Our target was the nucleotidyltransferase substrate binding protein, HI0074 family, from Clostridium.

Here is its sequence: MNSLNNERLKYISISMQDVIKDLDEIISIYDSQPIVIQKHLEQSFRTSFLQYKELLGNYMSQCLKILAISVNKITYADAIELCIKEEFLPKNEIVLYKTLSKFRNDTAHVYKKPPFKVLIEFYKEHRDFLINIIKTINSVIKKG

And here is the starting minibinder: MRKPELSPAQIFLLDLLHSLLQRVIARASGGDDPFEIRHPIYRAVNRAYISFIISIAQEAPAEAEEEEEEEEDG

The two are predicted to dock like this:
């Protein structure tokens, strides 16, 4: 039925798990490092966080294909709402999904990069939300 | 009371890896929509960058003195 999507969904899930491991490790060593290392850890954190956001977008693209909806005919925000409705994403506060989407756009713009402290505080506070997304993806794979 | 643990070679390699990552990201983002950008290359470069940073953070200070410029006289 949708067996071709399962391999891509597995890749997305594993890749998201690897991002979480990388973010956790950066946080665990950050405070004890000299400033030059801290600046490199900040850049790597930003890039890893961007990777998570891109993997989420790719996952939603796979979900939209299952629903026979073209990515060109739906906004990113409406895709989130639909994926929650169809149980492809965990039911959670819409504001968290919108904040995560906003970080993607801000990271891509030089003048609107969020401060590192904002990114790390968001991650520390909402790590469980990001992990719940991965758990939901795994549940979708298991049902398929 | 310790001096910076990073050697000039380590600083150079960190900057080089960061520059490489930026070039790979820039090449990957040419006109792609946000749903499609999944280039394994920039992910691999970023993981190498993270691995190198972590290896430096875990090194004993005595080992940092071995990374001197070697290409002085051939």
């Amino acid at each position: 039925m949708n067996s071709l999507n399962n391999e891509r969904l597995k890749y997305i899930s594993i890749s998201m798990q690897d991002v979480i491991k990388d973010l956790d490790e950066i946080i665990s060593i950050y405070d004890s490092q000299p400033i030059v290392i801290q600046k490199h850890l900040e850049q790597s954190f930003r890039t890893s966080f961007l990777q998570y956001k891109e993997l989420l977008g790719n996952y939603m693209s796979q979900c939209l294909k299952i629903l026979a909806i073209s990515v060109n005919k739906i906004t990113y925000a409406d895709a989130i709402e639909l994926c929650i409705k169809e149980e492809f994403l965990p039911k959670n506060e819409i504001v968290l999904y919108k904040t995560l989407s906003k970080f993607r756009n801000d990271t891509a713009h030089v003048y609107k990069k969020p401060p590192f402290k904002v990114l790390i505080e968001f991650y520390k506070e909402h790590r469980d939300f990001l992990i719940n997304i991965i758990k939901t993806i795994n549940s979708v794979i298991k049902k398929g | 009371m310790r001096k910076p643990e990073l050697s000039p070679a380590q600083i150079f390699l960190l900057d080089l890896l960061h520059s490489l990552l930026q070039r790979v990201i820039a090449r990957a983002s040419g006109g792609d929509d946000p749903f499609e950008i999944r280039h394994p290359i920039y992910r691999a470069v970023n993981r190498a960058y993270i691995s190198f940073i972590i290896s430096i953070a875990q090194e004993a200070p005595a080992e940092a003195e071995e990374e001197e410029e070697e290409e002085e006289d051939g």

Every structure and outcome you'll hear about was predicted by a model, not measured at the bench.

## Step 1: L14Y

We began with L14Y, in the binder's first helix, and the model judged it far less likely to bind. Leucine had rested against the target's H40, whereas the tyrosine variant could not be placed reliably. Perhaps the larger ring didn't fit. The starting design remained our incumbent, the best so far.

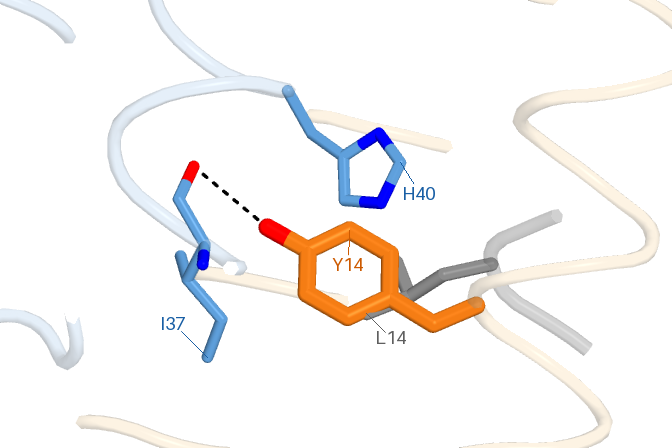
L14Y near the target's I37 and H40, with the old side chain gray, the new one orange and target residues blue. Here and below, any dashes link polar atoms that lie close in one sampled model; the discussion ignores those that don't recur across predictions.

## Step 2: P4F, A26N, I54H

Next came P4F, A26N and I54H, which together made predicted binding more likely. In the binder's opening loop, proline had found no lasting partner, but F4 lay against the target's nonpolar P34 and I37. In the second helix, H54 kept isoleucine's contact with target E25, added a hydrogen bond to it, and reached target I29. Binder position 26 stayed off the interface. Either new foothold could have helped, and all three replacements went forward.

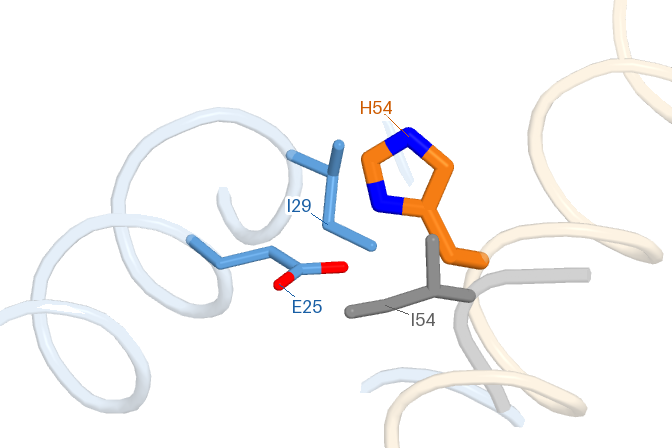
I54H beside the target's E25 and I29.

## Step 3: R43L, N46P

With R43L and N46P, both in the second helix, the modelled chance of binding fell sharply. R43 had touched the target's Q51, and N46 had hydrogen-bonded to its S44 and S48. No trustworthy complex emerged for the variant. Proline can't make those bonds and disrupts helices, so it was a natural suspect, though leucine may have contributed. We kept the incumbent.

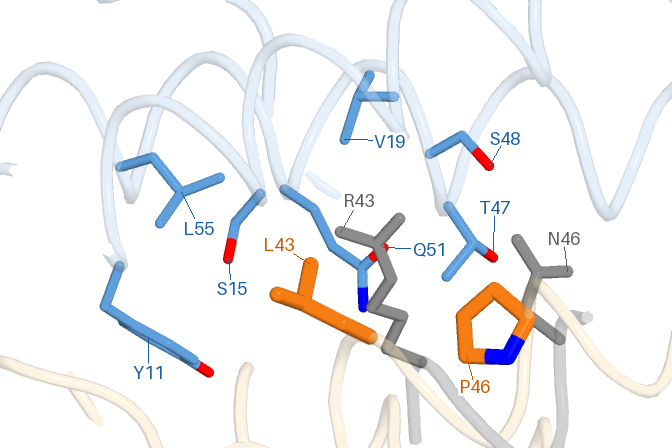
R43L and N46P among target residues including S15, T47, S48 and Q51.

## Step 4: H18S, F35H, R43S

The combination H18S, F35H and R43S was far less likely to bind, by the model, and was dropped. Binder F35 had been sitting in a largely hydrophobic target patch including M60, L64 and V71, while H18 and R43 met the target's Q43 and Q51. Smaller or more polar side chains plausibly gave up that packing, but without a dependable pose we couldn't apportion the loss.

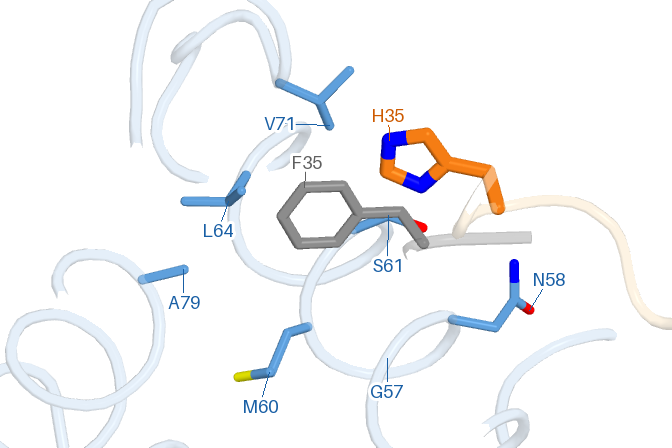
F35H laid onto the earlier design's pose, near target residues including N58, M60, L64 and V71.

## Step 5: D33A, I50L

Then came D33A and I50L, a pair the model rated more likely to bind. Position 33, in the binder's connecting loop, had no regular contact before or after. In the second helix, L50 met the same target residues as isoleucine had: D22, E25 and I26.

So what changed? The pose shifted, bringing binder F35 against the target's Y11, L55 and N58 while some contacts elsewhere fell away. The local contacts didn't tell us which replacement caused that. Both joined the incumbent.

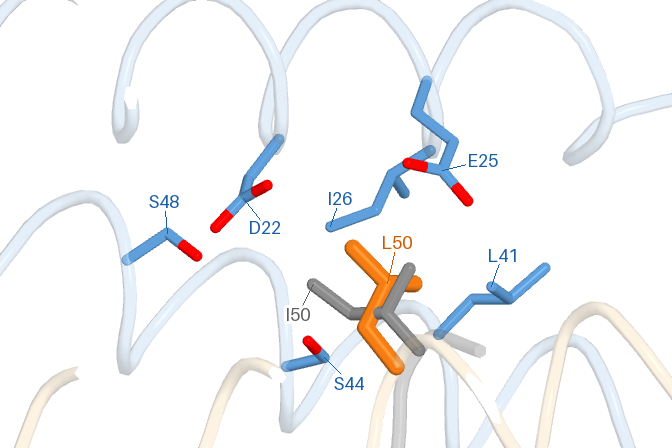
I50L with target residues including D22, E25 and I26.

## Step 6: P40D, A57I

P40D and A57I, both in the second helix, raised the predicted likelihood of binding. Proline had simply leaned on the target's Y11, and aspartate added hydrogen bonds to it through both backbone and side chain. Alanine had only grazed the target's I29 and Q33, while the larger isoleucine settled against Q33. Binder R2 also paired its backbone with that of target S32, although binder H39 lost hydrogen bonds. We carried both replacements forward without knowing their separate shares.

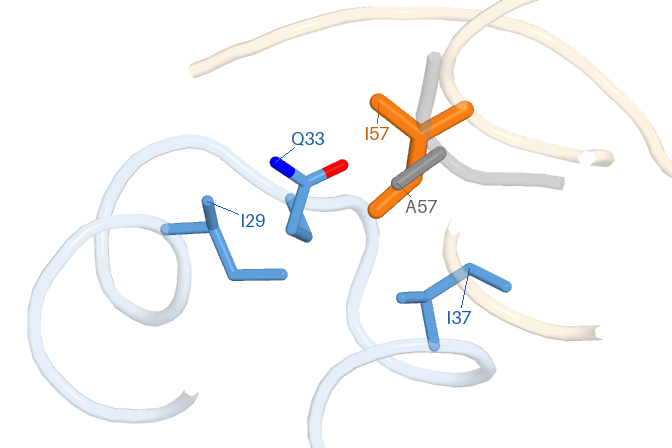
A57I near the target's I29, Q33 and I37.

## Step 7: R38K

R38K, in the second helix, left the design about as likely to bind, by the model. Lysine preserved arginine's salt bridge to the target's E54, suggesting that either positive side chain would serve. The incumbent kept its arginine.

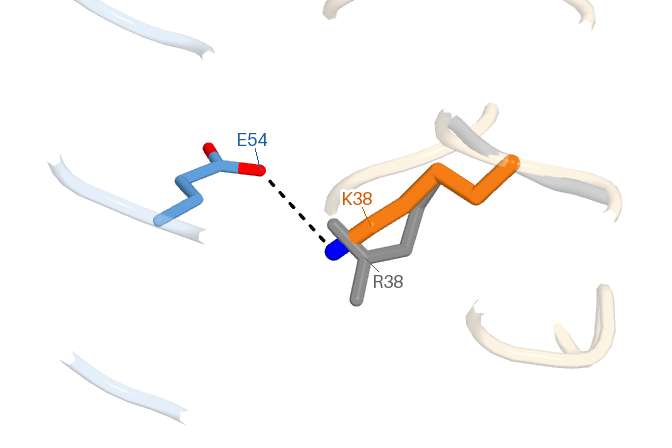
R38K facing the target's E54.

## Step 8: I25V, I53T

Trimming an isoleucine in each helix, with I25V and I53T, made little difference to the predicted chance of binding. Valine only brushed the target's T47 and L50, where isoleucine had fitted closely. Threonine stayed against target L41 and traded its contact with H40 for one with I37. Binder I57 also reached target I29, perhaps compensating. Neither replacement was retained.

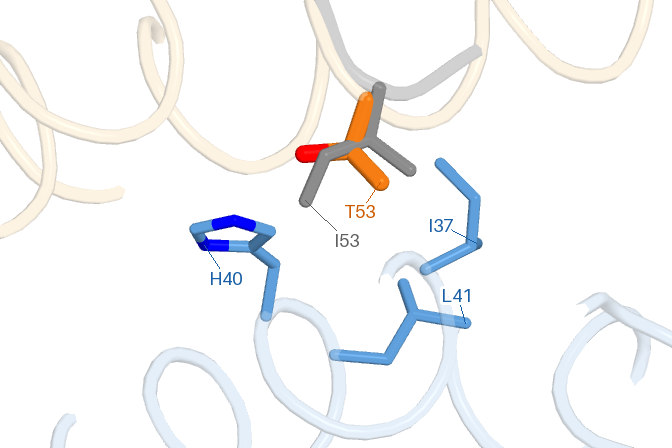
I53T beside the target's I37, H40 and L41.

## Step 9: Y42L

Y42L, alone in the second helix, made the design more likely to bind in the model's view. Tyrosine had touched the target's Q51 and E54 and hydrogen-bonded to E54. Leucine instead nestled against target T47 and Q51. Nearby, binder F35 gained contact with target E54, and binder H39 with target S15, while binder R38 lost its salt bridge.

Notice that giving up polar bonds needn't be costly. A compact nonpolar side chain may have let this helix seat better. L42 entered the incumbent.

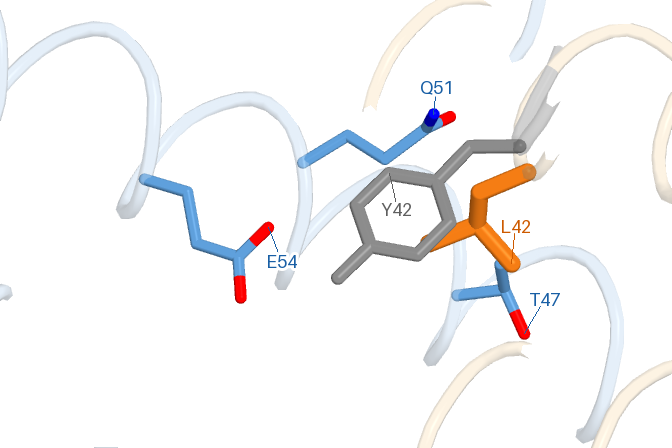
Y42L with the target's T47, Q51 and E54.

## Step 10: L14I, D40A

After L14I and D40A, the modelled prospect of binding was essentially unchanged. Isoleucine maintained leucine's contact with target H40, consistent with size having been tyrosine's problem there. Alanine lost aspartate's hydrogen bond to target Y11 and scarcely reached that residue, so the bond appeared dispensable here. The incumbent stood.

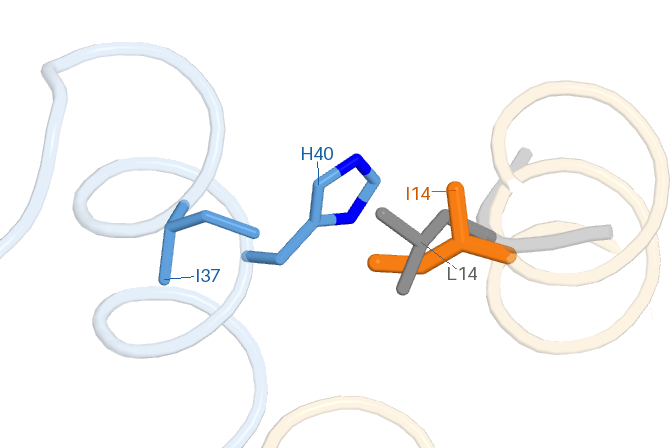
L14I near the target's I37 and H40.

## Step 11: A33D, F35K

The model found A33D with F35K less likely to bind. Phenylalanine had spread across the target's Y11, E54, L55 and N58, but lysine merely skimmed N58. The restored loop aspartate had no consistent partner. Lost aromatic packing was the simplest explanation, though remember that removing this aspartate had been part of an earlier gain. Both were discarded.

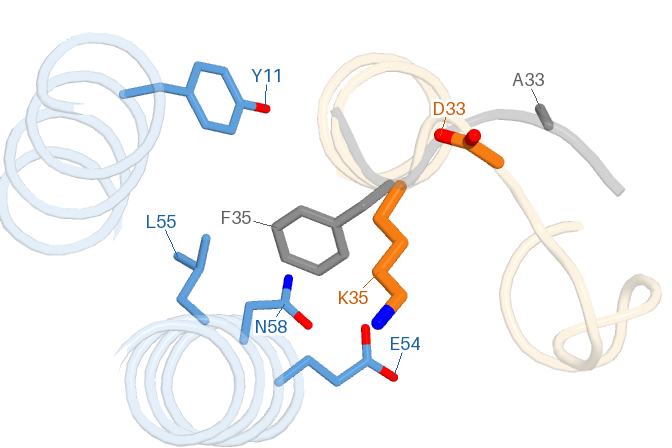
F35K and A33D with the target's Y11, E54, L55 and N58.

## Step 12: L17Y, H39Q, G74Q

With L17Y, H39Q and G74Q, predicted binding was about as likely as before. Binder positions 17, in the first helix, and 74, at the tail, stayed clear of the target. In the second helix, H39 had contacted the target's Y11, S15, Q51 and L55. Glutamine gave up most of that packing but added side-chain hydrogen bonds to target Q51 and E54, and binder R38 regained its salt bridge. It looked like an even trade, and we kept the incumbent.

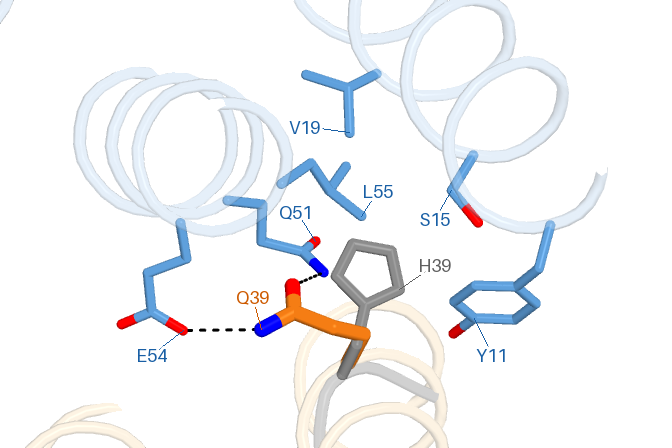
H39Q among target residues including Y11, Q51 and E54.

## Step 13: S19D, H39Q

Pairing S19D with H39Q also left the computed likelihood of binding level. Neither serine nor aspartate engaged the target from the first helix's position 19, and glutamine repeated its exchange of packing for hydrogen bonds. Nothing went forward.

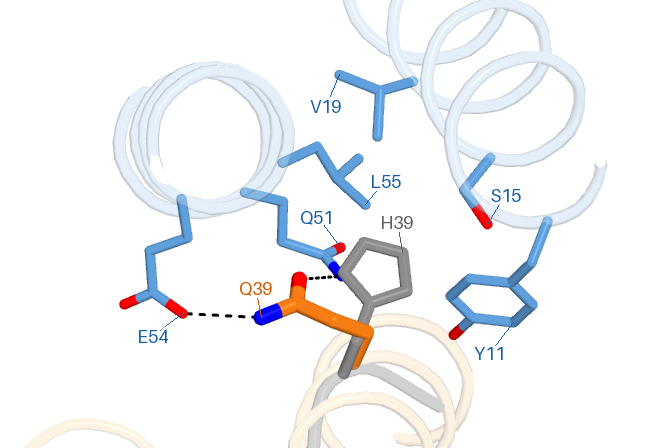
H39Q near target residues including S15, Q51 and L55.

## Step 14: I11M, Q22E, Y49L

I11M, Q22E and Y49L together lowered the modelled chance of binding. In the second helix, Y49 had lain along the target's H40, Q43 and S44, hydrogen-bonding to H40's backbone and side chain. Leucine, shorter and lacking a hydroxyl, hardly reached that surface. In the first helix, M11 picked up target V36, while position 22 remained at the fringe of target Q43. Losing tyrosine probably mattered most, though it wasn't tested alone. The incumbent stayed.

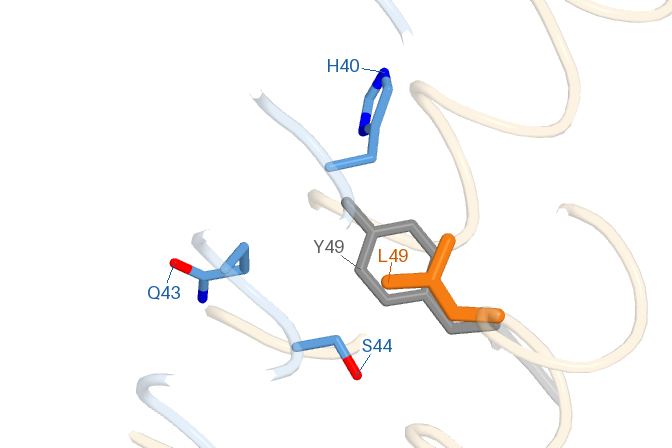
Y49L beside the target's H40, Q43 and S44.

## Step 15: H18K, H39Q

H18K with H39Q came out about as likely to bind as the incumbent, by the model. In the first helix, lysine still touched target Q43 but lacked histidine's hydrogen bond to it. Glutamine behaved as before. That suggested the bond to Q43 wasn't essential, and neither replacement was adopted.

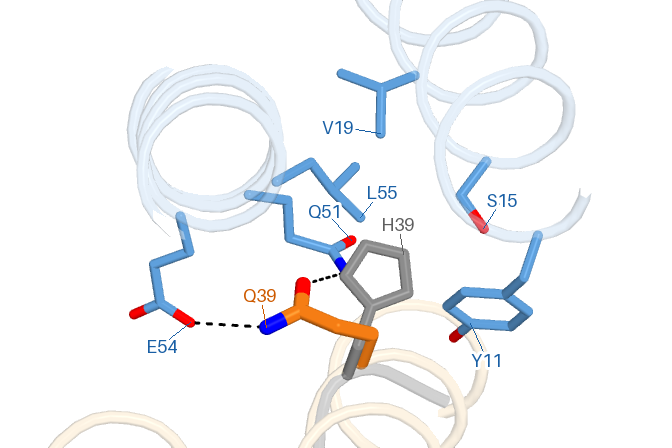
H39Q with target residues including Y11, V19 and Q51.

## Step 16: L21E, F35N, R43Y

L21E, F35N and R43Y made binding less likely, according to the model. N35 lost phenylalanine's hold on the target altogether. Y43 still touched target D18, but couldn't replace arginine's salt bridges to D18 and D22. In the first helix, E21 kept leucine's contact with target T47 and added a hydrogen bond. Lost packing, lost charge pairing or both could explain the decline, and the incumbent held.

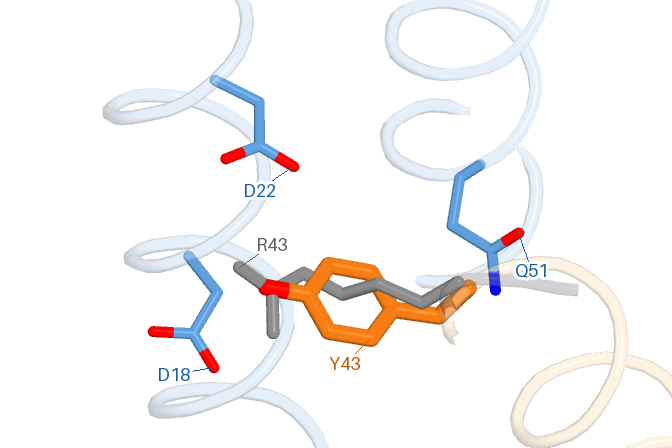
R43Y near the target's D18, D22 and Q51.

## What this target wanted

The best design overall came from step 9 and was far more likely to bind than the start, by the model, with a confidently predicted interface. It carried P4F, A26N, D33A, P40D, Y42L, I50L, I54H and A57I.

Here is its sequence: MRKFELSPAQIFLLDLLHSLLQRVINRASGGDAPFEIRHDILRAVNRAYLSFIHSIIQEAPAEAEEEEEEEEDG

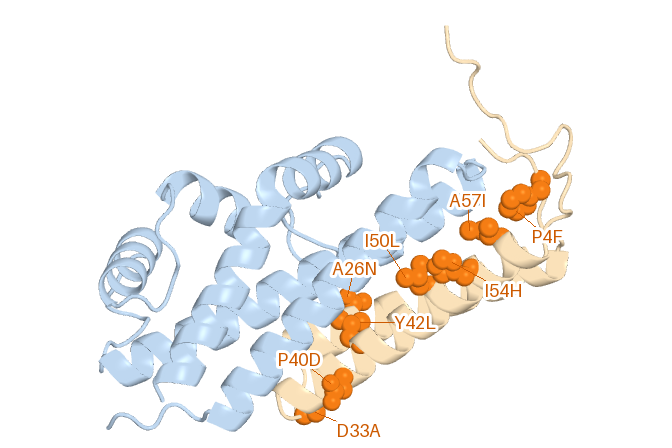
The whole final complex, with the target pale blue, the binder pale orange and side chains that differ from the start as orange spheres.

So what should you take home? The predictions favored an interface carried mainly by the binder's second helix. It offered aromatic F35 near the target's Y11 and L55, and compact L42 against its T47 and Q51, the only gain traced to a single replacement. Positive R43 and R47 faced the target's acidic D18, D22 and E25. N46, Y49 and H54 supplied hydrogen bonds, respectively, to the target's S44 and S48, its H40, and its E25. Around these, the binder's nonpolar F4, L50 and I57 added packing, with leucine or isoleucine at position 14.

The model tolerated the replacements tried at binder positions 25, 38, 39 and 53, and alanine at 40. It argued against tyrosine at 14 and, on evidence from combined replacements, against polar residues at 35, uncharged ones at 43, proline at 46 and leucine at 49.